# Nanobody binding to a Mixta DUF7480 protein

The target is a DUF7480 domain-containing protein from Mixta.

Target sequence: MRFRQLVTVMAVTMALTACEGKTLSLYSAKIKTFNNQVCVMIDAKKGEYLNMLEISSSDEKETFFRRYFSSQESETIPLTADTCVPVFNYPFREGYAYGVMISTMFKGAGQNGGRNFVASFTLYRAGGELSATSL

Starting nanobody, numbered sequentially along the chain: QVQLQESGGGLVQAGGSLRLSCAASGSILSVGLSDWDRQAPGKQRELVATIGLLRSKYYADSVKGRFTISRDNAKNTVYLQMNSLKPEDTAVYYCNARQLLRGGQAMEYWGQGTQVTVSS

Predicted structure:
């Protein structure tokens, strides 16, 4: 019995100091379609660049995609509010539901850590044209 | 409070097998999305496998047919069974868990990683 109670109490106390989870604020991405292509747009700010792209799909052939991007200054992919976020030829198809998450970073401001954007939508074809409906 | 801890890494010859474990100190793995990512030296981190709420599973093309993700809810543990290992599978393997919260927020957890080395 020599101090097993003390060790247990101290172990519980030390566990209370471990902060492993991070809360993410989720902003909305907007989805547009034109020329049979999906365009993902965010309200990107000056100096914001792509950190991670994630796409989930109800299409069993392409259920999940995630890619991380370099933060090295010469290799960053800058984002702007008036252009589509690159989706790297992800095969969006009509008749399925999708979830998109985009993580970003800011040049020269590592303490902010960037932002996270999400959109959920379905793709369908109307009058021969690819269209999206937000979920 | 949730912590994730990976184990089961090590050195193995090509063609061999390893089983990675990701243990959680809460029930988060039973109610959320759980992933295995890997990062080799000089390369970007990549997704390896995902298991969702309804046991839906995803695998990267490079590991399909060789790796199997699974979850034991009673132990709050996610596993990655890795068979037919190749030198290209050499990396640090990380487990990740994500839980959607109300109010446009999510919680994200990462483990510290476990080294897998596949010798030719």
């Amino acid at each position: 019995m020599r101090f097993r109670q003390l060790v247990t109490v101290m172990a519980v106390t030390m566990a209370l100091t471990a902060c492993e989870g991070k809360t993410l604020s989720l902003y909305s991405a907007k989805i547009k379609t034109f020329n049979n292509q999906v365009c993902v747009m965010i309200d990107a700010k000056k100096g914001e660049y792509l950190n991670m792209l994630e796409i989930s799909s109800s299409d069993e052939k392409e259920t999940f995609f995630r890619r991380y991007f370099s933060s090295q200054e010469s290799e960053t992919i800058p984002l702007t509010a008036d252009t589509c976020v690159p989706v790297f030829n992800y095969p969006f198809r009509e008749g399925y539901a999708y979830g998109v998450m985009i993580s970003t970073m800011f040049k020269g401001a590592g303490q902010n850590g960037g932002r996270n954007f999400v959109a959920s939508f379905t793709l369908y074809r109307a009058g021969g044209e690819l269209s999206a409906t937000s979920l | 409070q949730v912590q994730l801890q990976e184990s089961g890494g090590g050195l193995v010859q090509a063609g061999g097998s390893l089983r990675l474990s990701c243990a959680a100190s809460g029930s988060i793995l039973s109610v959320g999305l759980s992933d295995w990512d890997r990062q080799a030296p000089g390369k970007q981190r990549e997704l390896v496998a995902t298991i969702g709420l309804l046991r839906s599973k995803y695998y990267a093309d490079s590991v399909k047919g060789r790796f199997t993700i699974s979850r034991d809810n009673a132990k709050n543990t996610v596993y990655l069974q890795m068979n037919s290992l190749k030198p290209e599978d050499t990396a640090v393997y990380y487990c990740n868990a994500r839980q959607l919260l109300r109010g446009g927020q999510a919680m994200e957890y990462w483990g510290q990683g476990t080294q897998v080395t596949v010798s030719s």

All structures and binding effects here are computed, and none is measured.

## CDR3 and neighbouring positions

The first mutant changes the binder's methionine 107 to asparagine and glutamate 108 to methionine, both in CDR3. There is reason to expect much weaker binding. In the baseline, Met107 rests against the target's Gly21, Lys22 and Thr23, while Glu108 makes a backbone hydrogen bond with Lys22 and touches Leu24. The mutant cannot be placed reliably on the target, and either change could be responsible.

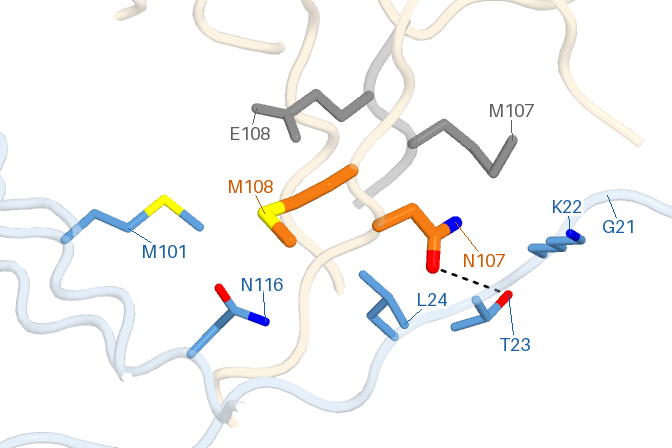
Methionine 107 to asparagine and glutamate 108 to methionine near target Gly21 to Leu24, with old side chains gray, new ones orange and target residues blue. Dashes in these pictures mark polar contacts in a single prediction; a bond that most other predictions lack is treated as absent in the text.

With arginine 98 to serine in CDR3, the predicted grip loosens sharply. Arg98 forms a salt bridge with target Glu54 and lies against target Met101, and no dependable binding arrangement emerges without it. Serine has neither the charge nor the reach, which probably outweighs any relief from removing a positive charge near the target's Arg66.

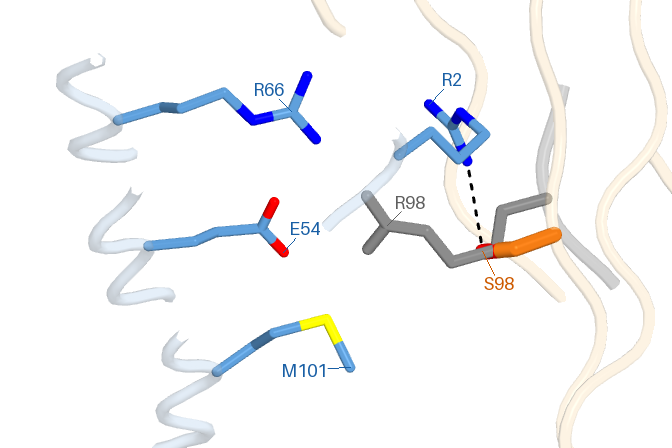
Arginine 98 to serine, with target Glu54, Arg66 and Met101.

The predicted consequence of leucine 100 to isoleucine in CDR3 is preserved binding. Leu100 only grazes target Leu26, and isoleucine makes no lasting contact, so little seems to be at stake. The baseline keeps leucine.

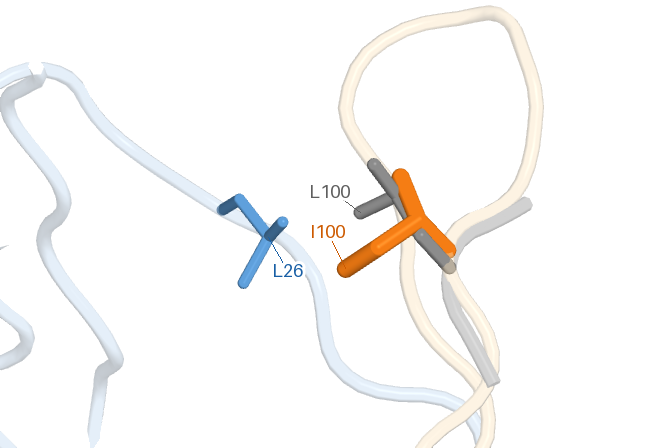
Leucine 100 to isoleucine beside target Leu26.

Threonine 50 to methionine in CDR2, together with glutamate 108 to isoleucine, is expected to make binding far weaker. Thr50 just brushes target Phe64, while Glu108 pairs with the target's backbone. The mutant's position is uncertain. A branched, nonpolar residue may suit 108 poorly, or methionine may crowd Phe64.

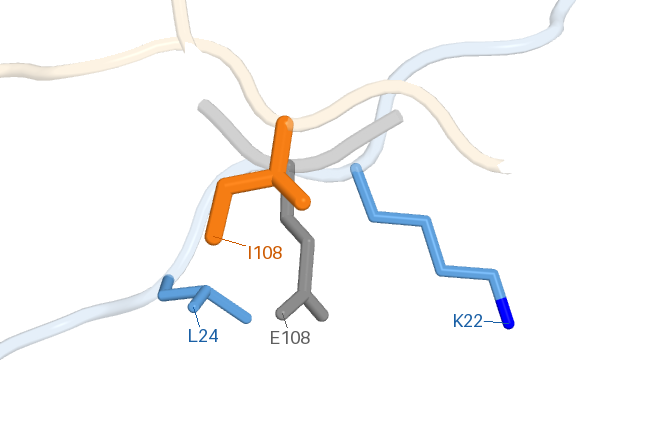
Glutamate 108 to isoleucine, laid onto the earlier design's pose, with target Lys22 and Leu24.

The modelled grip of the alanine 106 to threonine mutant loosens greatly, and no reliable complex emerges. Ala106, in CDR3, hydrogen bonds backbone to backbone with target Leu24 and sits against Leu26. Such pairing holds the chains close, so a larger, branched, polar side chain plausibly fits badly between these leucines.

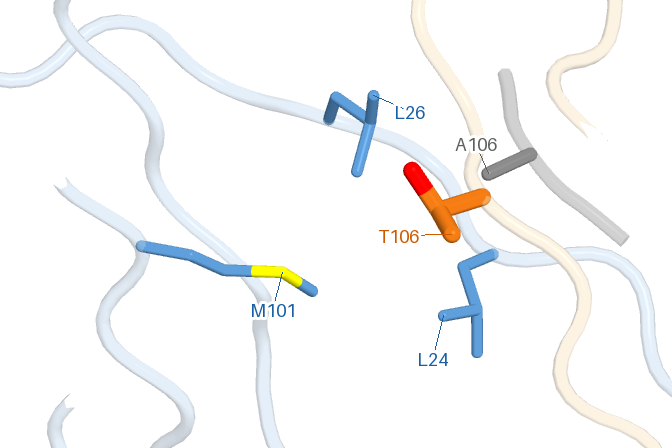
Alanine 106 to threonine, laid onto the earlier design's pose, with target Leu24, Leu26 and Met101.

The next mutant combines aspartate 35 to serine in CDR1, arginine 98 to lysine and alanine 106 to glutamine. Its predicted consequence is weakened binding, with no trustworthy placement. Serine cannot reproduce Asp35's salt bridge to target Arg66, lysine offers Glu54 a different charged group, and glutamine adds bulk beside Leu26. Their separate effects are unknown.

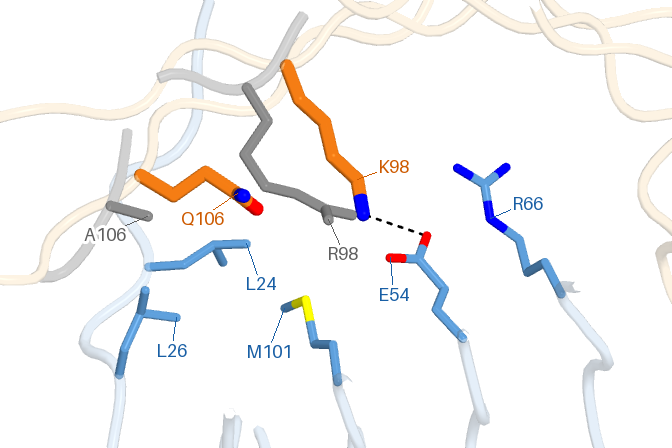
Alanine 106 to glutamine and arginine 98 to lysine, with target Leu24, Leu26, Glu54 and Arg66.

There is reason to expect that alanine 106 to tryptophan, with tyrosine 109 to histidine, makes binding much weaker. The baseline's Tyr109 lies against target Gly21, but the mutant's contacts cannot be read with confidence. Crowding at 106 would fit the threonine result, although histidine may contribute.

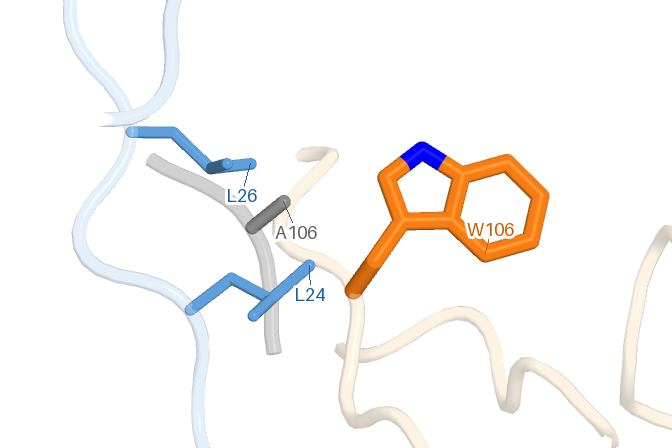
Alanine 106 to tryptophan, with target Leu24 and Leu26.

With asparagine 96 to leucine, glutamine 105 to glutamate and methionine 107 to isoleucine, all in CDR3, the predicted grip tightens. Position 96 has no steady target contact either way, 105 stays against target Thr23, and Ile107 keeps Gly21 while losing Lys22 and Thr23. These contacts do not explain the gain, though isoleucine's preference for extended backbone might help. All three changes enter the baseline.

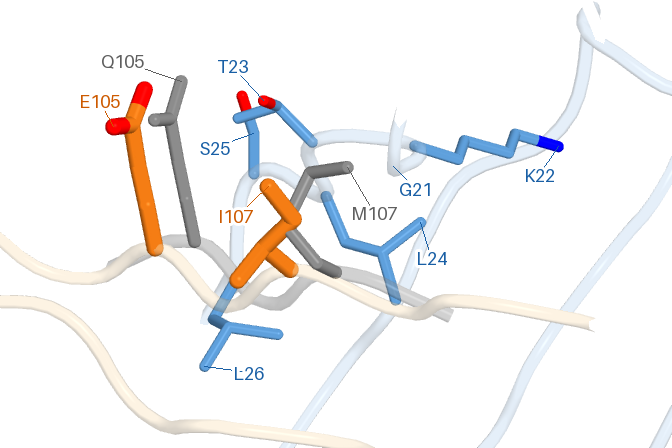
Methionine 107 to isoleucine and glutamine 105 to glutamate along target Gly21 to Leu26.

The computed consequence of glutamate 105 to tyrosine, isoleucine 107 to valine and tyrosine 109 to arginine is weakened binding. Tyr105 reaches target Ser25 as well as Thr23, Arg109 hydrogen bonds to the Lys22 backbone, and the binder's Ala106 gains contact with Leu24. However, 107 and 109 both leave Gly21, with valine only skimming Lys22 and Thr23. That loss may outweigh the additions, and the baseline stands.

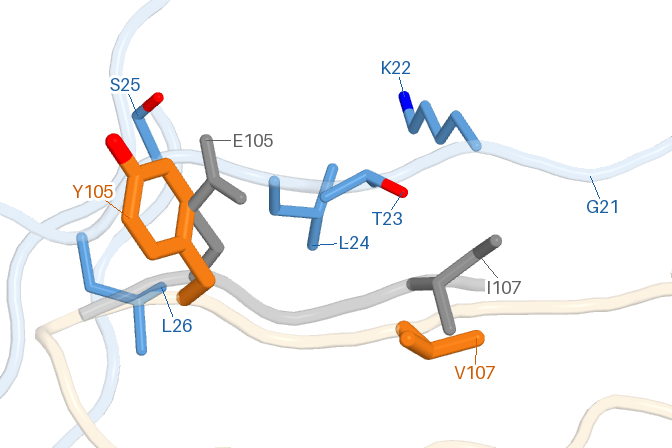
Glutamate 105 to tyrosine and isoleucine 107 to valine along target Gly21 to Leu26.

## Contacts from CDR1, CDR2 and CDR3

Aspartate 35 to glutamate, tyrosine 58 to leucine in CDR2 and arginine 98 to glutamine together are expected to make binding far weaker. The mutant has no dependable placement. It lengthens the acid that pairs with target Arg66, removes a ring from beside Phe64 and neutralizes the partner of Glu54. The last would fit the serine result at 98, but is not isolated here.

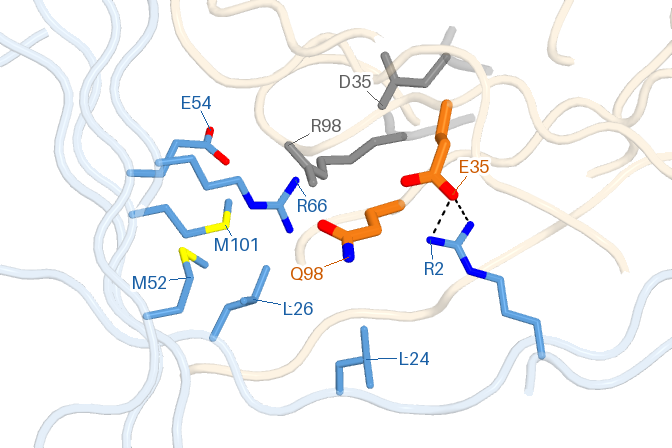
Arginine 98 to glutamine and aspartate 35 to glutamate, with target Glu54, Arg66 and Met101.

The predicted grip loosens with leucine 33 to tyrosine in CDR1 and isoleucine 107 to asparagine. Tyrosine touches target Phe64 as leucine does, while Asn107 trades contact with Gly21 for a hydrogen bond to Thr23. Such a bond competes with water and may not repay the lost nonpolar contact. Neither change is kept.

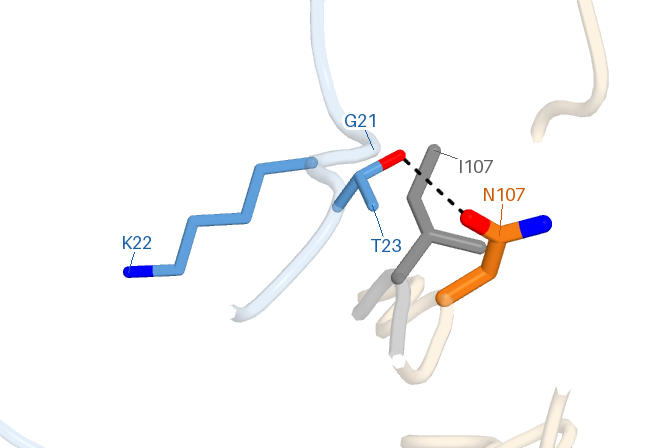
Isoleucine 107 to asparagine, with target Gly21, Lys22 and Thr23.

The predicted consequence of tyrosine 58 to histidine and glycine 104 to arginine, in CDR3, is strengthened binding. His58 stays against target Phe64 and adds a hydrogen bond to its backbone. Arg104 retains glycine's backbone pairing with target Leu26 and gains hydrogen bonds to that backbone and to Ser28. Both add polar contacts without giving up existing ones, so either could help. Both join the baseline.

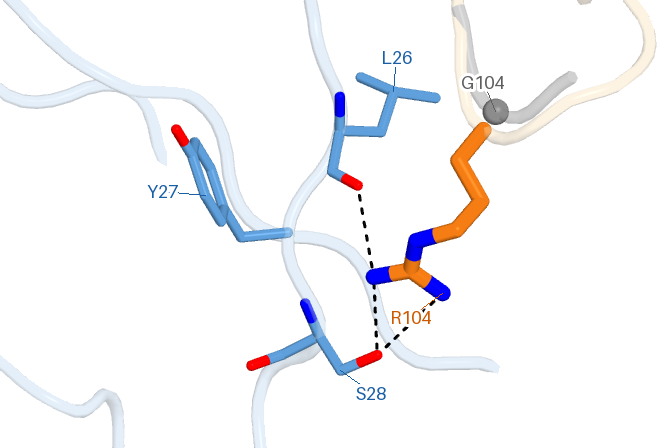
Glycine 104 to arginine, with target Leu26, Tyr27 and Ser28.

There is reason to expect that leucine 33 to glycine, aspartate 35 to phenylalanine and isoleucine 107 to alanine make binding weaker. Gly33 loses target Phe64, Phe35 lies against Phe64 and Arg66 but forms no salt bridge, and Ala107 leaves Gly21 and only grazes Lys22. The binder's Trp110 now meets target Glu20, Gly21 and Lys22, apparently without compensating. The baseline is unchanged.

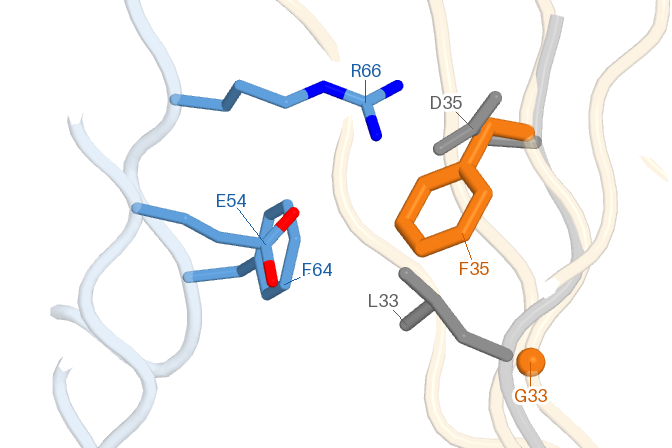
Aspartate 35 to phenylalanine and leucine 33 to glycine, with target Glu54, Phe64 and Arg66.

## The margins of CDR3

The modelled grip of the leucine 100 to glutamine mutant neither tightens nor loosens. Both residues just brush target Leu26. Together with the isoleucine result, this suggests a peripheral position that accepts polar and nonpolar side chains. Leucine stays.

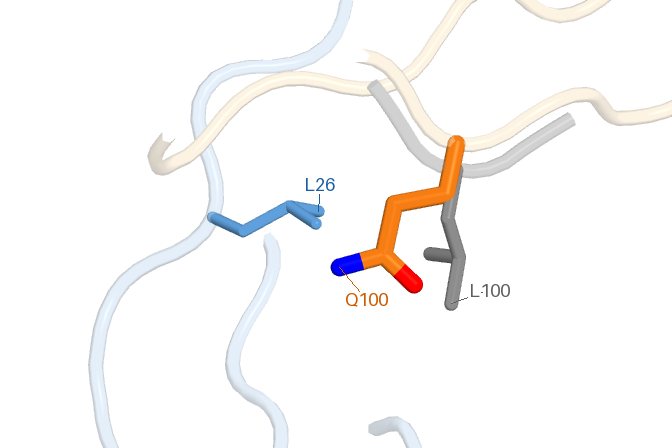
Leucine 100 to glutamine beside target Leu26.

The expected consequence of tyrosine 109 to phenylalanine is preserved binding. Either ring rests on target Gly21, where the absence of a side chain lets a flat group approach the backbone. The hydroxyl seems dispensable, and the baseline retains tyrosine.

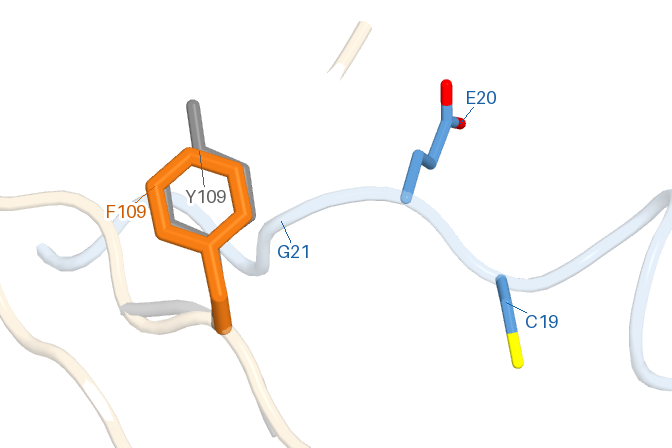
Tyrosine 109 to phenylalanine, with target Cys19, Glu20 and Gly21.

## Around the target's Phe64 and Lys22

Leucine 33 to asparagine, with leucine 96 to tryptophan, is predicted to make binding weaker. Asn33 keeps only a glancing contact with target Phe64, while Trp96 presses against Arg66, which Leu96 merely skims in this baseline. Lost nonpolar contact, or bulk beside the Arg66 salt bridges, could account for it. Neither change is adopted.

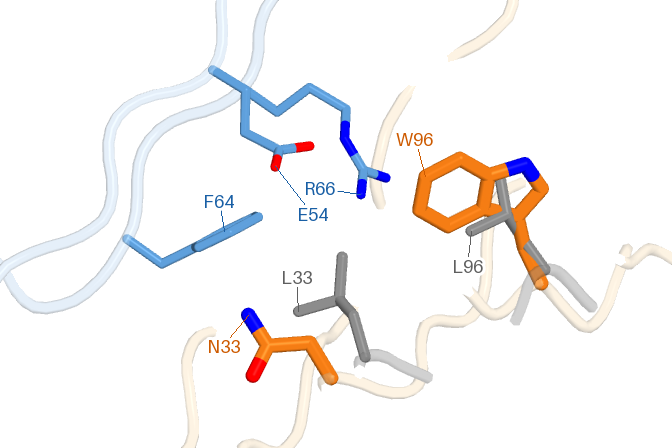
Leucine 33 to asparagine and leucine 96 to tryptophan, with target Glu54, Phe64 and Arg66.

With serine 56 to alanine in CDR2, isoleucine 107 to valine and glutamate 108 to aspartate, the computed grip loosens sharply. Position 56 has no steady target contact either way, and Val107 still touches target Gly21. Asp108 keeps the backbone bond to Lys22 but no longer reaches Leu24. That makes the shorter acid a suspect, though not an isolated cause, and the baseline holds.

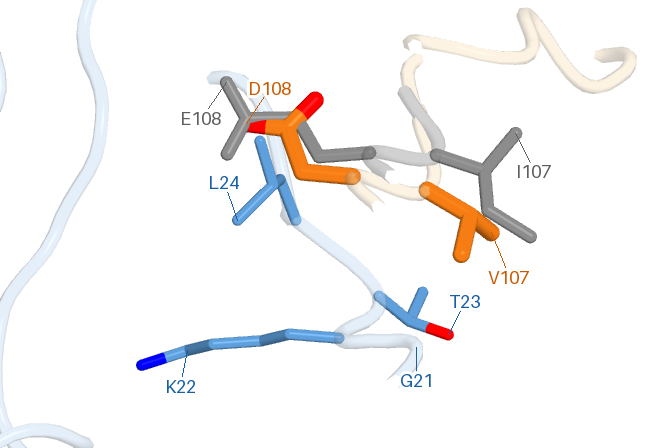
Glutamate 108 to aspartate and isoleucine 107 to valine along target Gly21 to Leu24.

The predicted consequence of glycine 52 to phenylalanine in CDR2 is strengthened binding. Glycine makes no lasting target contact, whereas the new ring settles against target Thr63 and Phe64. It probably fills open space and buries nonpolar surface. This change acts alone and enters the baseline.

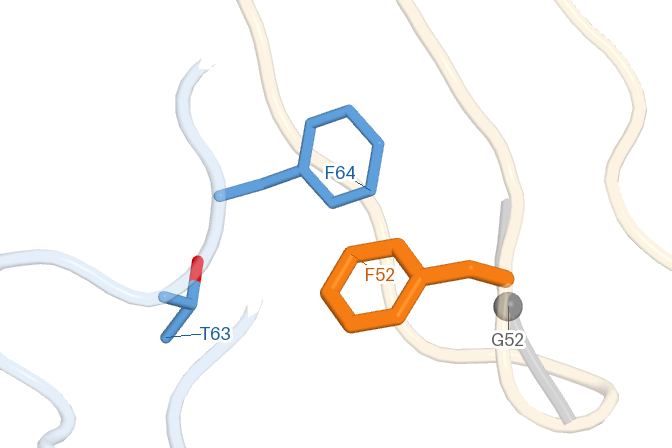
Glycine 52 to phenylalanine, with target Thr63 and Phe64.

## The whole interface

The best design carries Phe52, His58, Leu96, Arg104, Glu105 and Ile107. It is predicted to bind far better than the starting nanobody, with moderate confidence in the modelled interface.

Final sequence: QVQLQESGGGLVQAGGSLRLSCAASGSILSVGLSDWDRQAPGKQRELVATIFLLRSKHYADSVKGRFTISRDNAKNTVYLQMNSLKPEDTAVYYCLARQLLRGREAIEYWGQGTQVTVSS

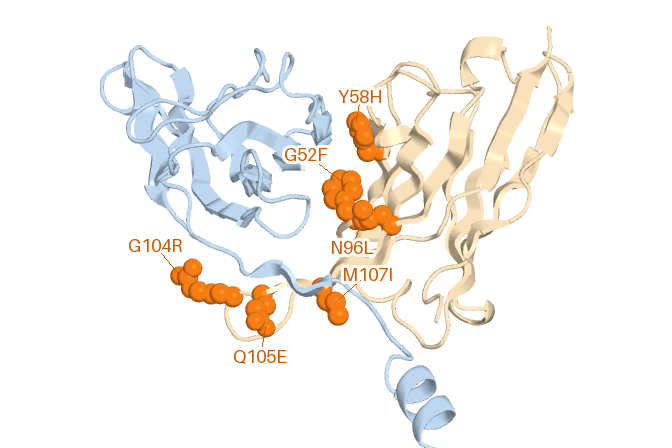
The final complex, with the target pale blue, the binder pale orange and side chains that differ from the start as orange spheres.

The predictions favor a CDR3 that runs along the target's strand, with binder positions 104, 106 and 108 pairing with the backbones of Leu26, Leu24 and Lys22. They prefer a small alanine at 106, isoleucine at 107 and a phenyl ring at 109 against target Gly21, and they accommodate arginine at 104 reaching Ser28. Glutamate looks safest at 108, although it is never changed alone. Position 100 is permissive.

They also favor matched charges, with binder Arg98 facing target Glu54, and Asp35 and the untested framework Asp37 facing Arg66. Nearby, binder Asp37, Gln44 and Arg45 meet target Tyr68. Target Phe64 suits nonpolar and aromatic neighbours, namely Leu33, Leu47, His58 and, on the clearest evidence, Phe52.

The predictions argue against enlarging 106 or removing the charge at 98. Less firmly, they discourage replacing Leu33, Asp35 or Glu108, and trading the contact with target Gly21 for a new hydrogen bond.